The starting design is a helical minibinder of 91 residues, modelled against a bacterial nucleotidyltransferase.

Target sequence: MILNTDHLRRCIRTMQSSLTLYEQAESESIDQEVFRNAIVKGYELTQETAFKLLKKALRDFGHGAKKLDATPIKEILRLAATHGLMTLEEVERWFAYRDNRNSTAHDYGEGFAKETLVLLPGFIADVTRLEAMLRERFGEKDDNAQA

Starting design: ETIFEEFHELFKDLLEDFKDNGDRDAVEDLAFLLQVLVRLARRENKKGSDDDDEEFEEYLKLVKKFGKFLKVDDDDDDFEEFEEFEKKYEQ

The binder lays its first two helices against a helical face of the target. On helix 1, binder I3, F7, L10 and L14 meet a strip that includes target C11, T14, S18, L21 and L45, while binder E6 and D13 make polar contacts. On helix 2, binder F32, L40 and R43 rest against the target, and D29 and R39 form salt bridges with target K41 and D31.

All structures and binding outcomes here are computational estimates, and none has been measured. Each variant is made from, and compared with, the best design so far, called the working design.

## Variant 1

What happens when F7L replaces an aromatic ring on binder helix 1?

Prediction: The mutation is predicted to be deleterious. F7 lies against target T14 and S18, and with leucine the model cannot place the binder reliably. The smaller side chain may cover this surface less well than a flat ring, so F7 stays.

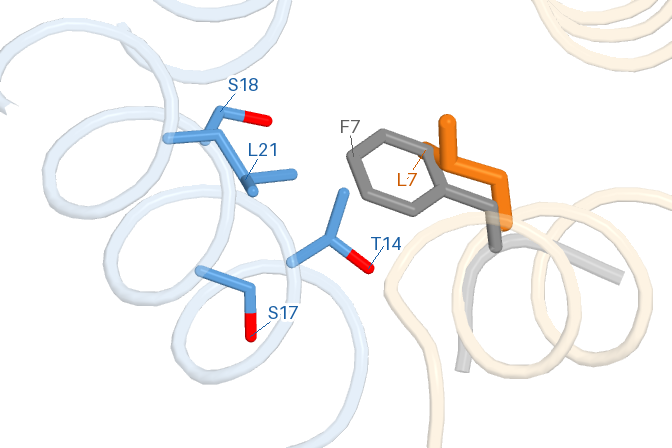
F7L near target T14, S17, S18 and L21, with the old side chain gray, the new one orange and target residues blue. Throughout, dashed lines are the polar contacts of just the one model drawn; the description keeps to bonds found in a majority of the models.

## Variant 2

How does E6M, which makes a helix 1 side chain nonpolar, affect binding?

Prediction: Predicted affinity falls. Binder E6 leans on target R13 and hydrogen-bonds to target S17, whereas the methionine variant has no dependable binding mode. Methionine is a poor hydrogen-bond acceptor, a plausible reason for the loss, and E6 is retained.

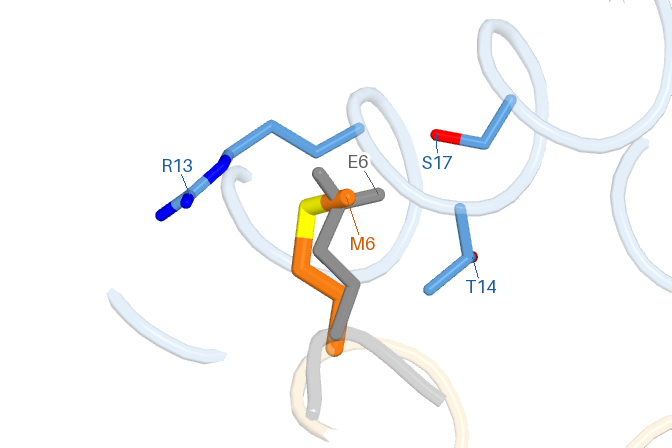
E6M beside target R13, T14 and S17.

## Variant 3

What does V36S do on binder helix 2?

Prediction: The variant is less likely to bind, by the model. V36 only grazes target V34 and A38, yet serine leaves the docking uncertain. Such light contacts hardly explain the result, though a hydroxyl may be ill suited to these nonpolar surroundings. Valine stays.

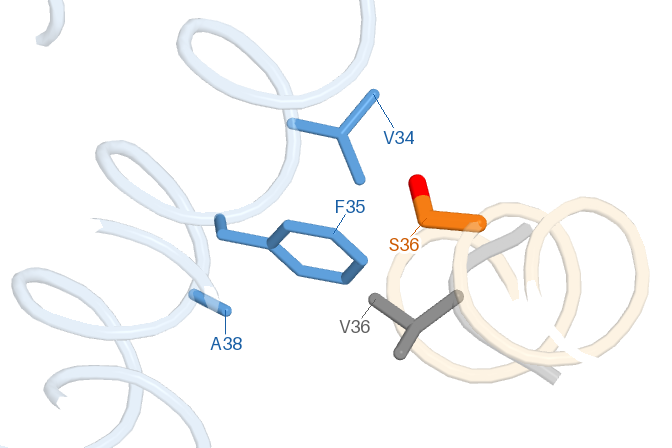
V36S near target V34, F35 and A38, with the variant laid onto the earlier design's pose.

## Variant 4

What follows when R39V puts a short, branched side chain on helix 2?

Prediction: The variant is predicted to bind more tightly. Binder R39 forms a salt bridge with target D31, while valine nestles against target D31, V34 and F35. Elsewhere, binder D13 stops leaning on target R10. Covering the nonpolar patch seems worth more than the ion pair, which must compete with water. R39V enters the working design.

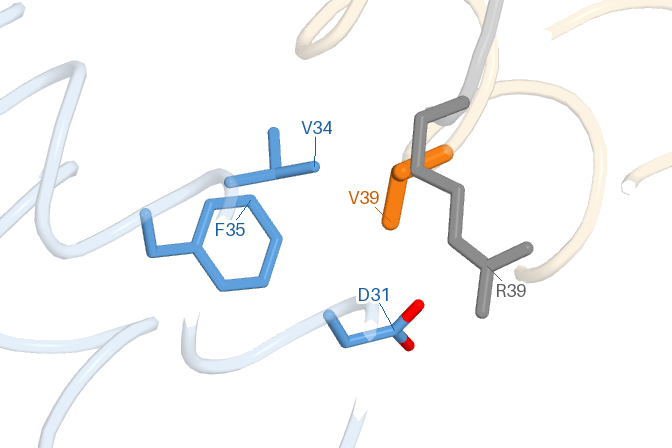
R39V with target D31, V34 and F35.

## Variant 5

How does the binder respond to L10F in helix 1?

Prediction: It is predicted to bind more weakly. Binder L10 contacts target T14 and L45, and phenylalanine adds target H7 and C11. Binder F7, D13 and L14 also gain contacts, so the contacts do not explain the decline. The rigid ring may fit less comfortably than leucine, which is kept.

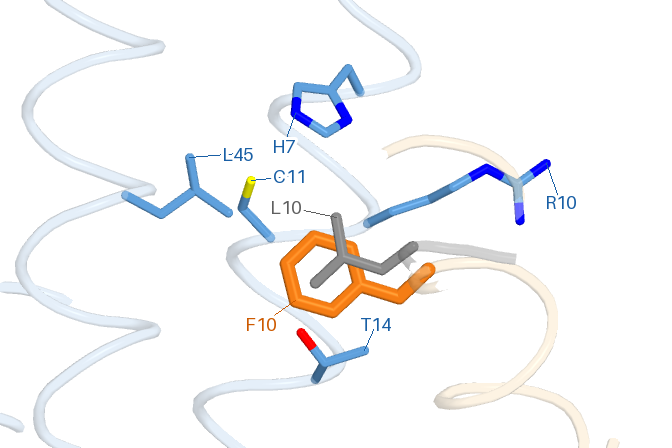
L10F among target H7, R10, C11, T14 and L45.

## Variant 6

What is the effect of R43Q, farther along helix 2?

Prediction: This mutation is predicted to be beneficial. In the working design, binder R43 only brushes target L21, Q24, D31 and F35. Glutamine makes a hydrogen bond to target D31, and binder F7 gains contact with target L21. The shorter amide may be better placed to serve the carboxylate that lost its partner with R39V. R43Q is carried forward.

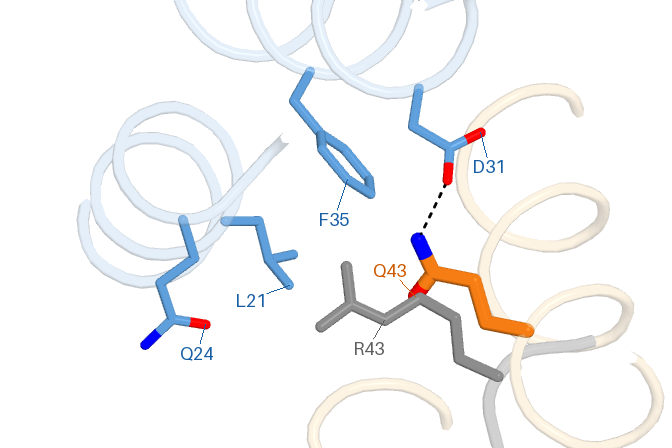
R43Q near target L21, Q24, D31 and F35.

## Variant 7

What does reversing a charge on helix 1 with E6K do?

Prediction: Binding is predicted to weaken. Lysine gives up the hydrogen bond to target S17 and the contact with target R13, merely skimming target T14 and S17. Like methionine, it cannot stand in for glutamate as an acceptor, and it also brings positive charge near an arginine. The working design keeps E6.

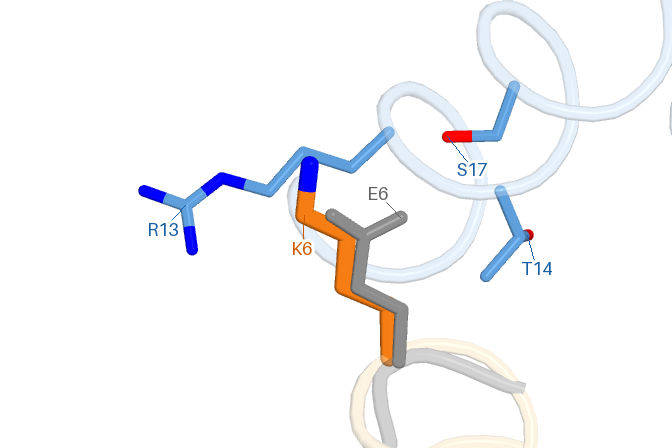
E6K alongside target R13, T14 and S17.

## Variant 8

How does F32A, which trims a ring on helix 2 to a methyl group, fare?

Prediction: Predicted affinity rises. Binder F32 touches target N37, K41 and Y108, and alanine keeps only K41. Binder L10, Q35 and V36 gain contacts with target C11, V34 and F35, respectively. Meanwhile, binder D29 loses its salt bridge to target K41, and binder L40 leaves target F35. Removing the ring may let the helices settle into a better fit, and F32A is adopted.

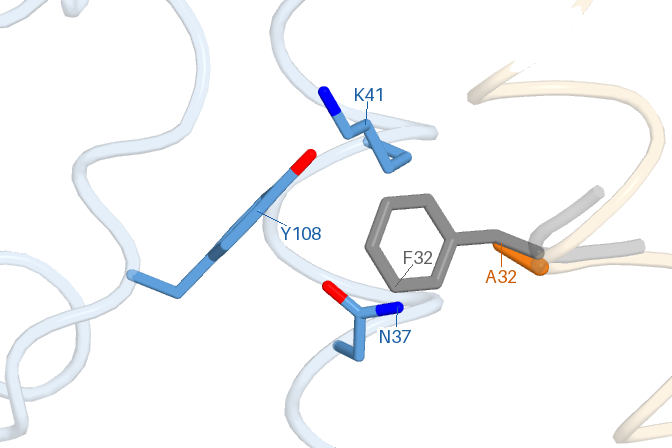
F32A near target N37, K41 and Y108.

## Variant 9

What comes of E81A on binder helix 4?

Prediction: The mutation is predicted to be neutral. Neither glutamate nor alanine makes lasting contact with the target here, so there is apparently little to gain or lose. The working design is unchanged.

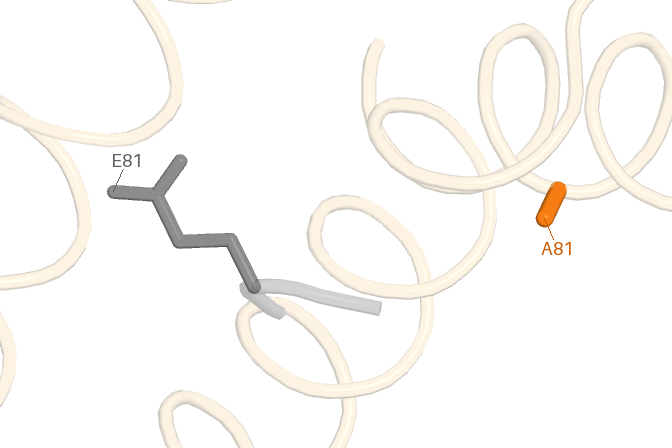
E81A, with the old binder laid onto the new pose and no target residue close enough to draw.

## Variant 10

What happens when L10W places tryptophan on helix 1?

Prediction: The variant is much less likely to bind, by the model. Binder L10 sits against target C11, T14 and L45, but with tryptophan no reliable arrangement emerges. Together with L10F, this suggests a site with limited room, where the larger ring carries the larger cost. Leucine remains.

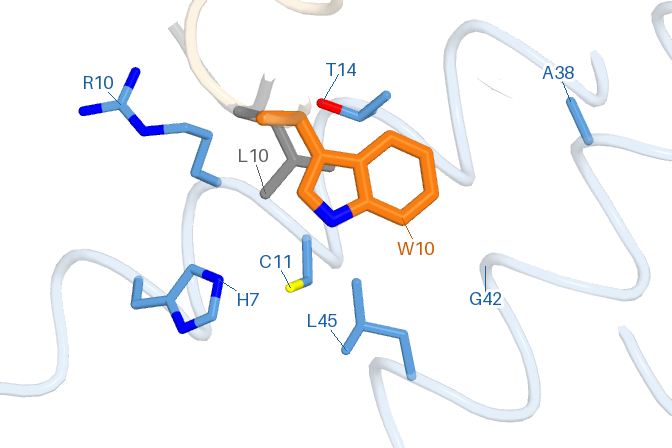
L10W with target H7, R10, C11, T14, A38, G42 and L45.

## Variant 11

How does D52A+E55Y, removing two acids from binder helix 3, affect binding?

Prediction: The pair is predicted to be beneficial. Neither position holds a contact with the target before or after, and binder L10 loses its contact with target C11, so the interface offers no explanation. Less charge repulsion within this acidic helix is one possibility. Both mutations are carried forward, and their separate effects are unknown.

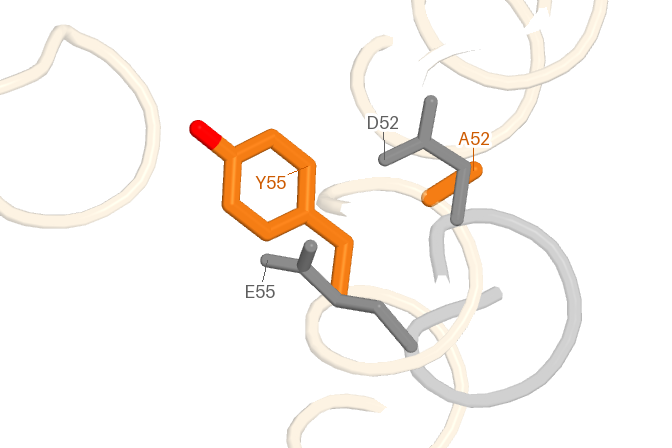
D52A+E55Y, with no target residue near enough to be drawn.

## Variant 12

What does the proline introduced by E28P do to the design?

Prediction: Predicted affinity is about the same. Binder E28 forms a salt bridge with target K41, which proline scarcely reaches. The bridge therefore seems dispensable, and proline may be tolerated because it falls early in helix 2, where it disrupts little backbone hydrogen bonding. With no clear gain, E28 stays.

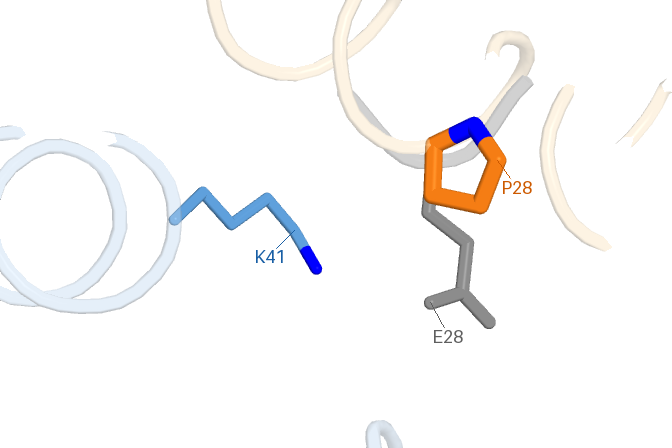
E28P beside target K41.

## Variant 13

How does E6Q, an exchange of acid for amide on helix 1, turn out?

Prediction: It is predicted to be neutral. Glutamine keeps both the contact with target R13 and the hydrogen bond to target S17. Read alongside E6M and E6K, this suggests that the position needs a well-placed acceptor more than a negative charge. The working design retains glutamate.

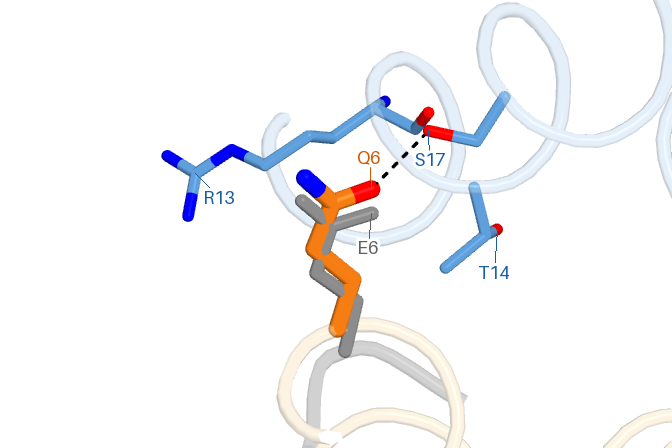
E6Q next to target R13, T14 and S17.

## Variant 14

What is the combined effect of I3K+L15I+D29F, spread over helices 1 and 2?

Prediction: The variant is predicted to bind more weakly. Binder I3 and D29 make only glancing contacts. In their places, K3 touches target L21 and hydrogen-bonds to target Q24, while F29 spreads over target T14, K41, G42 and L45. Binder position 15 stays clear of the target.

Binder D17 gains a hydrogen bond to target H7, but binder D13 loses its salt bridge to target R10, and binder L14 leaves target L45. These losses may outweigh the gains, though no single mutation can be blamed. None is kept.

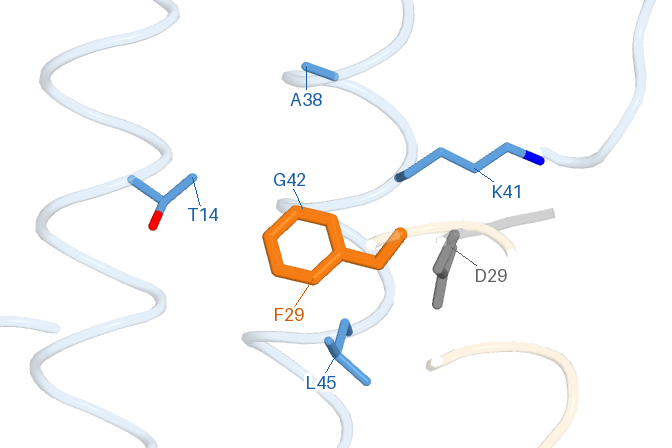
D29F among target T14, A38, K41, G42 and L45.

## Variant 15

What happens when V39N puts an amide on helix 2?

Prediction: Predicted affinity falls sharply. Binder V39 fits against target D31, V34 and F35, and with asparagine the model finds no convincing placement. Valine outperforms both arginine and asparagine, which suggests that the patch favors nonpolar contact over a polar partner for target D31. V39 stays.

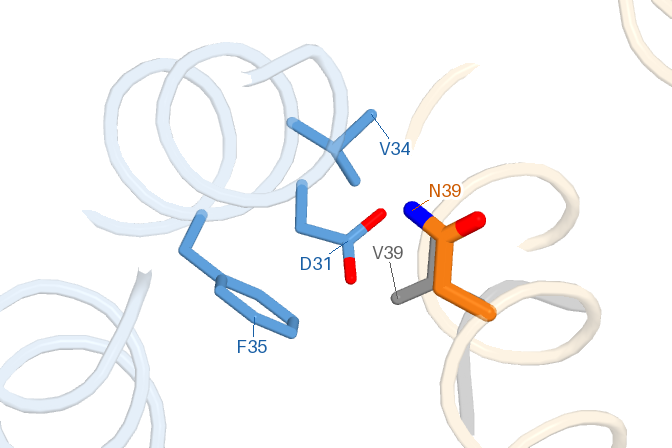
V39N near target D31, V34 and F35, with the variant laid onto the earlier design's pose.

## Variant 16

How does L10F+E28Q+Q43I fare across the two interface helices?

Prediction: The combination is predicted to be neutral. Binder F10 keeps leucine's contacts with target R10, T14 and L45 and adds C11. Binder Q28 turns the salt bridge with target K41 into a hydrogen bond, while I43 loses the hydrogen bond to target D31. Binder E6 gains one to the backbone of target T14.

Gains and losses may cancel, or the changes adopted since L10F was tried alone may make the ring easier to accommodate. The working design stands.

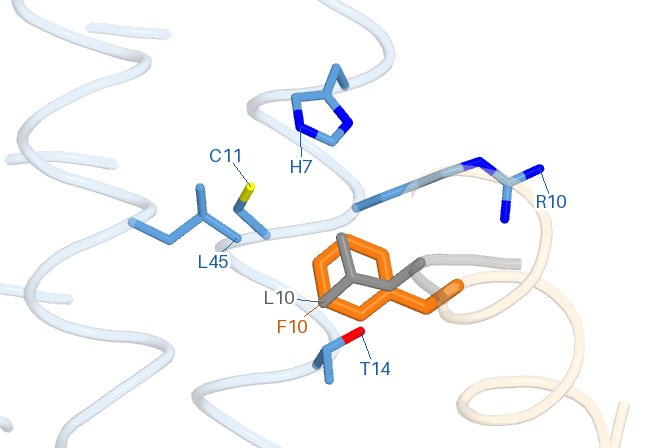
L10F with target H7, R10, C11, T14 and L45.

## Variant 17

What results from I3T+D29I+V36I, which sets three β-branched side chains on helices 1 and 2?

Prediction: The set is predicted to be strongly deleterious. Binder T3 meets target L21, and I29 meets target K41 and L45, where their predecessors make only faint contact. Binder I36 keeps valine's contact with target F35 and adds A38, and binder D23 gains a salt bridge to target K52.

These added contacts do not account for the drop. Crowding or helix strain is possible, but the cause cannot be assigned to one mutation, and all three are discarded.

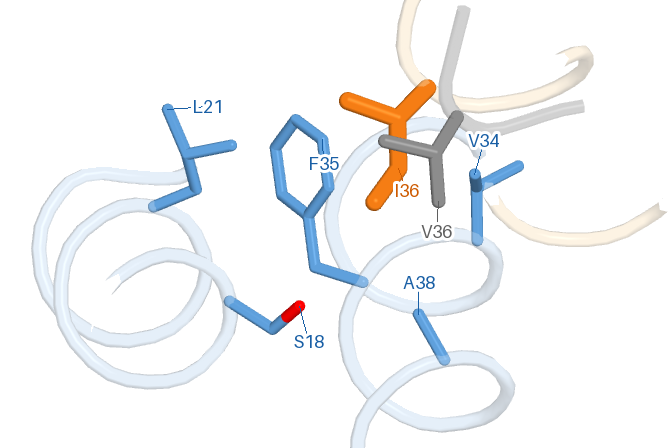
V36I near target S18, L21, V34, F35 and A38.

## Variant 18

What does D13E+V38Y+L60K, with one mutation on each of helices 1, 2 and 3, do?

Prediction: The variant is more likely to bind, by the model. Binder E13 preserves aspartate's hydrogen bond to target H7 and salt bridge to target R10, and its longer chain also lies along R10. Binder positions 38 and 60 have no persistent target contact in either form.

Binder E1 gains a salt bridge to target R10, while binder D23 comes close to the like-charged target E48. Better pairing around R10 could explain the gain, but D13E is not tested alone. All three mutations are kept.

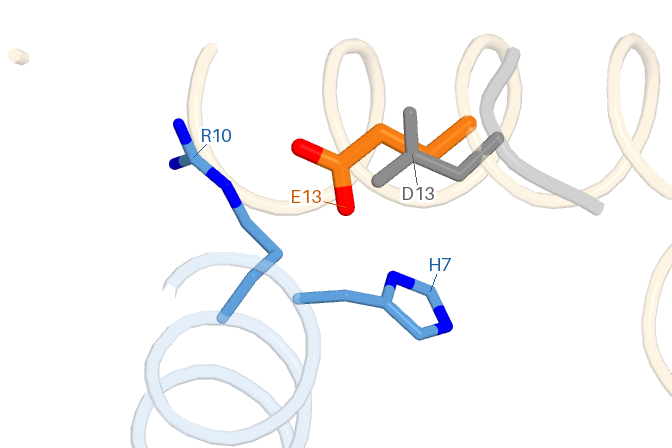
D13E beside target H7 and R10.

## What the predictions favor

The best design overall is variant 18, which carries D13E+F32A+V38Y+R39V+R43Q+D52A+E55Y+L60K. It is predicted to bind much more tightly than the starting design, and the model is confident of its interface.

Final design: ETIFEEFHELFKELLEDFKDNGDRDAVEDLAALLQVLYVLARQENKKGSDDADEYFEEYKKLVKKFGKFLKVDDDDDDFEEFEEFEKKYEQ

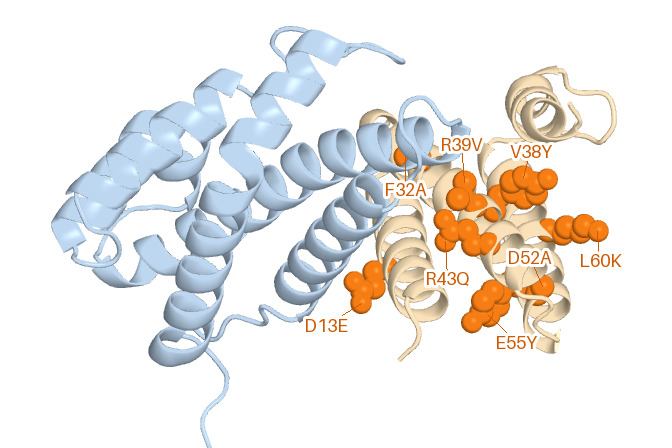
The whole final complex, with the target pale blue, the binder pale orange and side chains that differ from the start as orange spheres.

On binder helix 1, the predictions favor an aromatic F7 over target T14, S18 and L21, and leucine at position 10 against target T14 and L45. Position 6 appears to need an acceptor for target S17, either glutamate or glutamine. An acid at position 13 pairs with target H7 and R10 in the best design.

On helix 2, they favor compact nonpolar side chains: alanine at 32, and valines at 36 and 39 against the patch formed by target V34 and F35. Glutamine does better than arginine at 43, although its hydrogen bond to target D31 is not a steady feature of the final model. There, binder Y89 on helix 4 bonds to target D31, and binder F85 rests on target V34. The salt bridge from binder E28 to target K41 appears optional.

The predictions argue against leucine at binder position 7, methionine or lysine at 6, added bulk at 10 (especially tryptophan), serine at 36, and arginine or asparagine at 39. Both combinations that put a larger nonpolar residue at 29 also lose predicted affinity, though that position is never tested alone. In these models, a close fit seems to matter more than simply touching more of the target.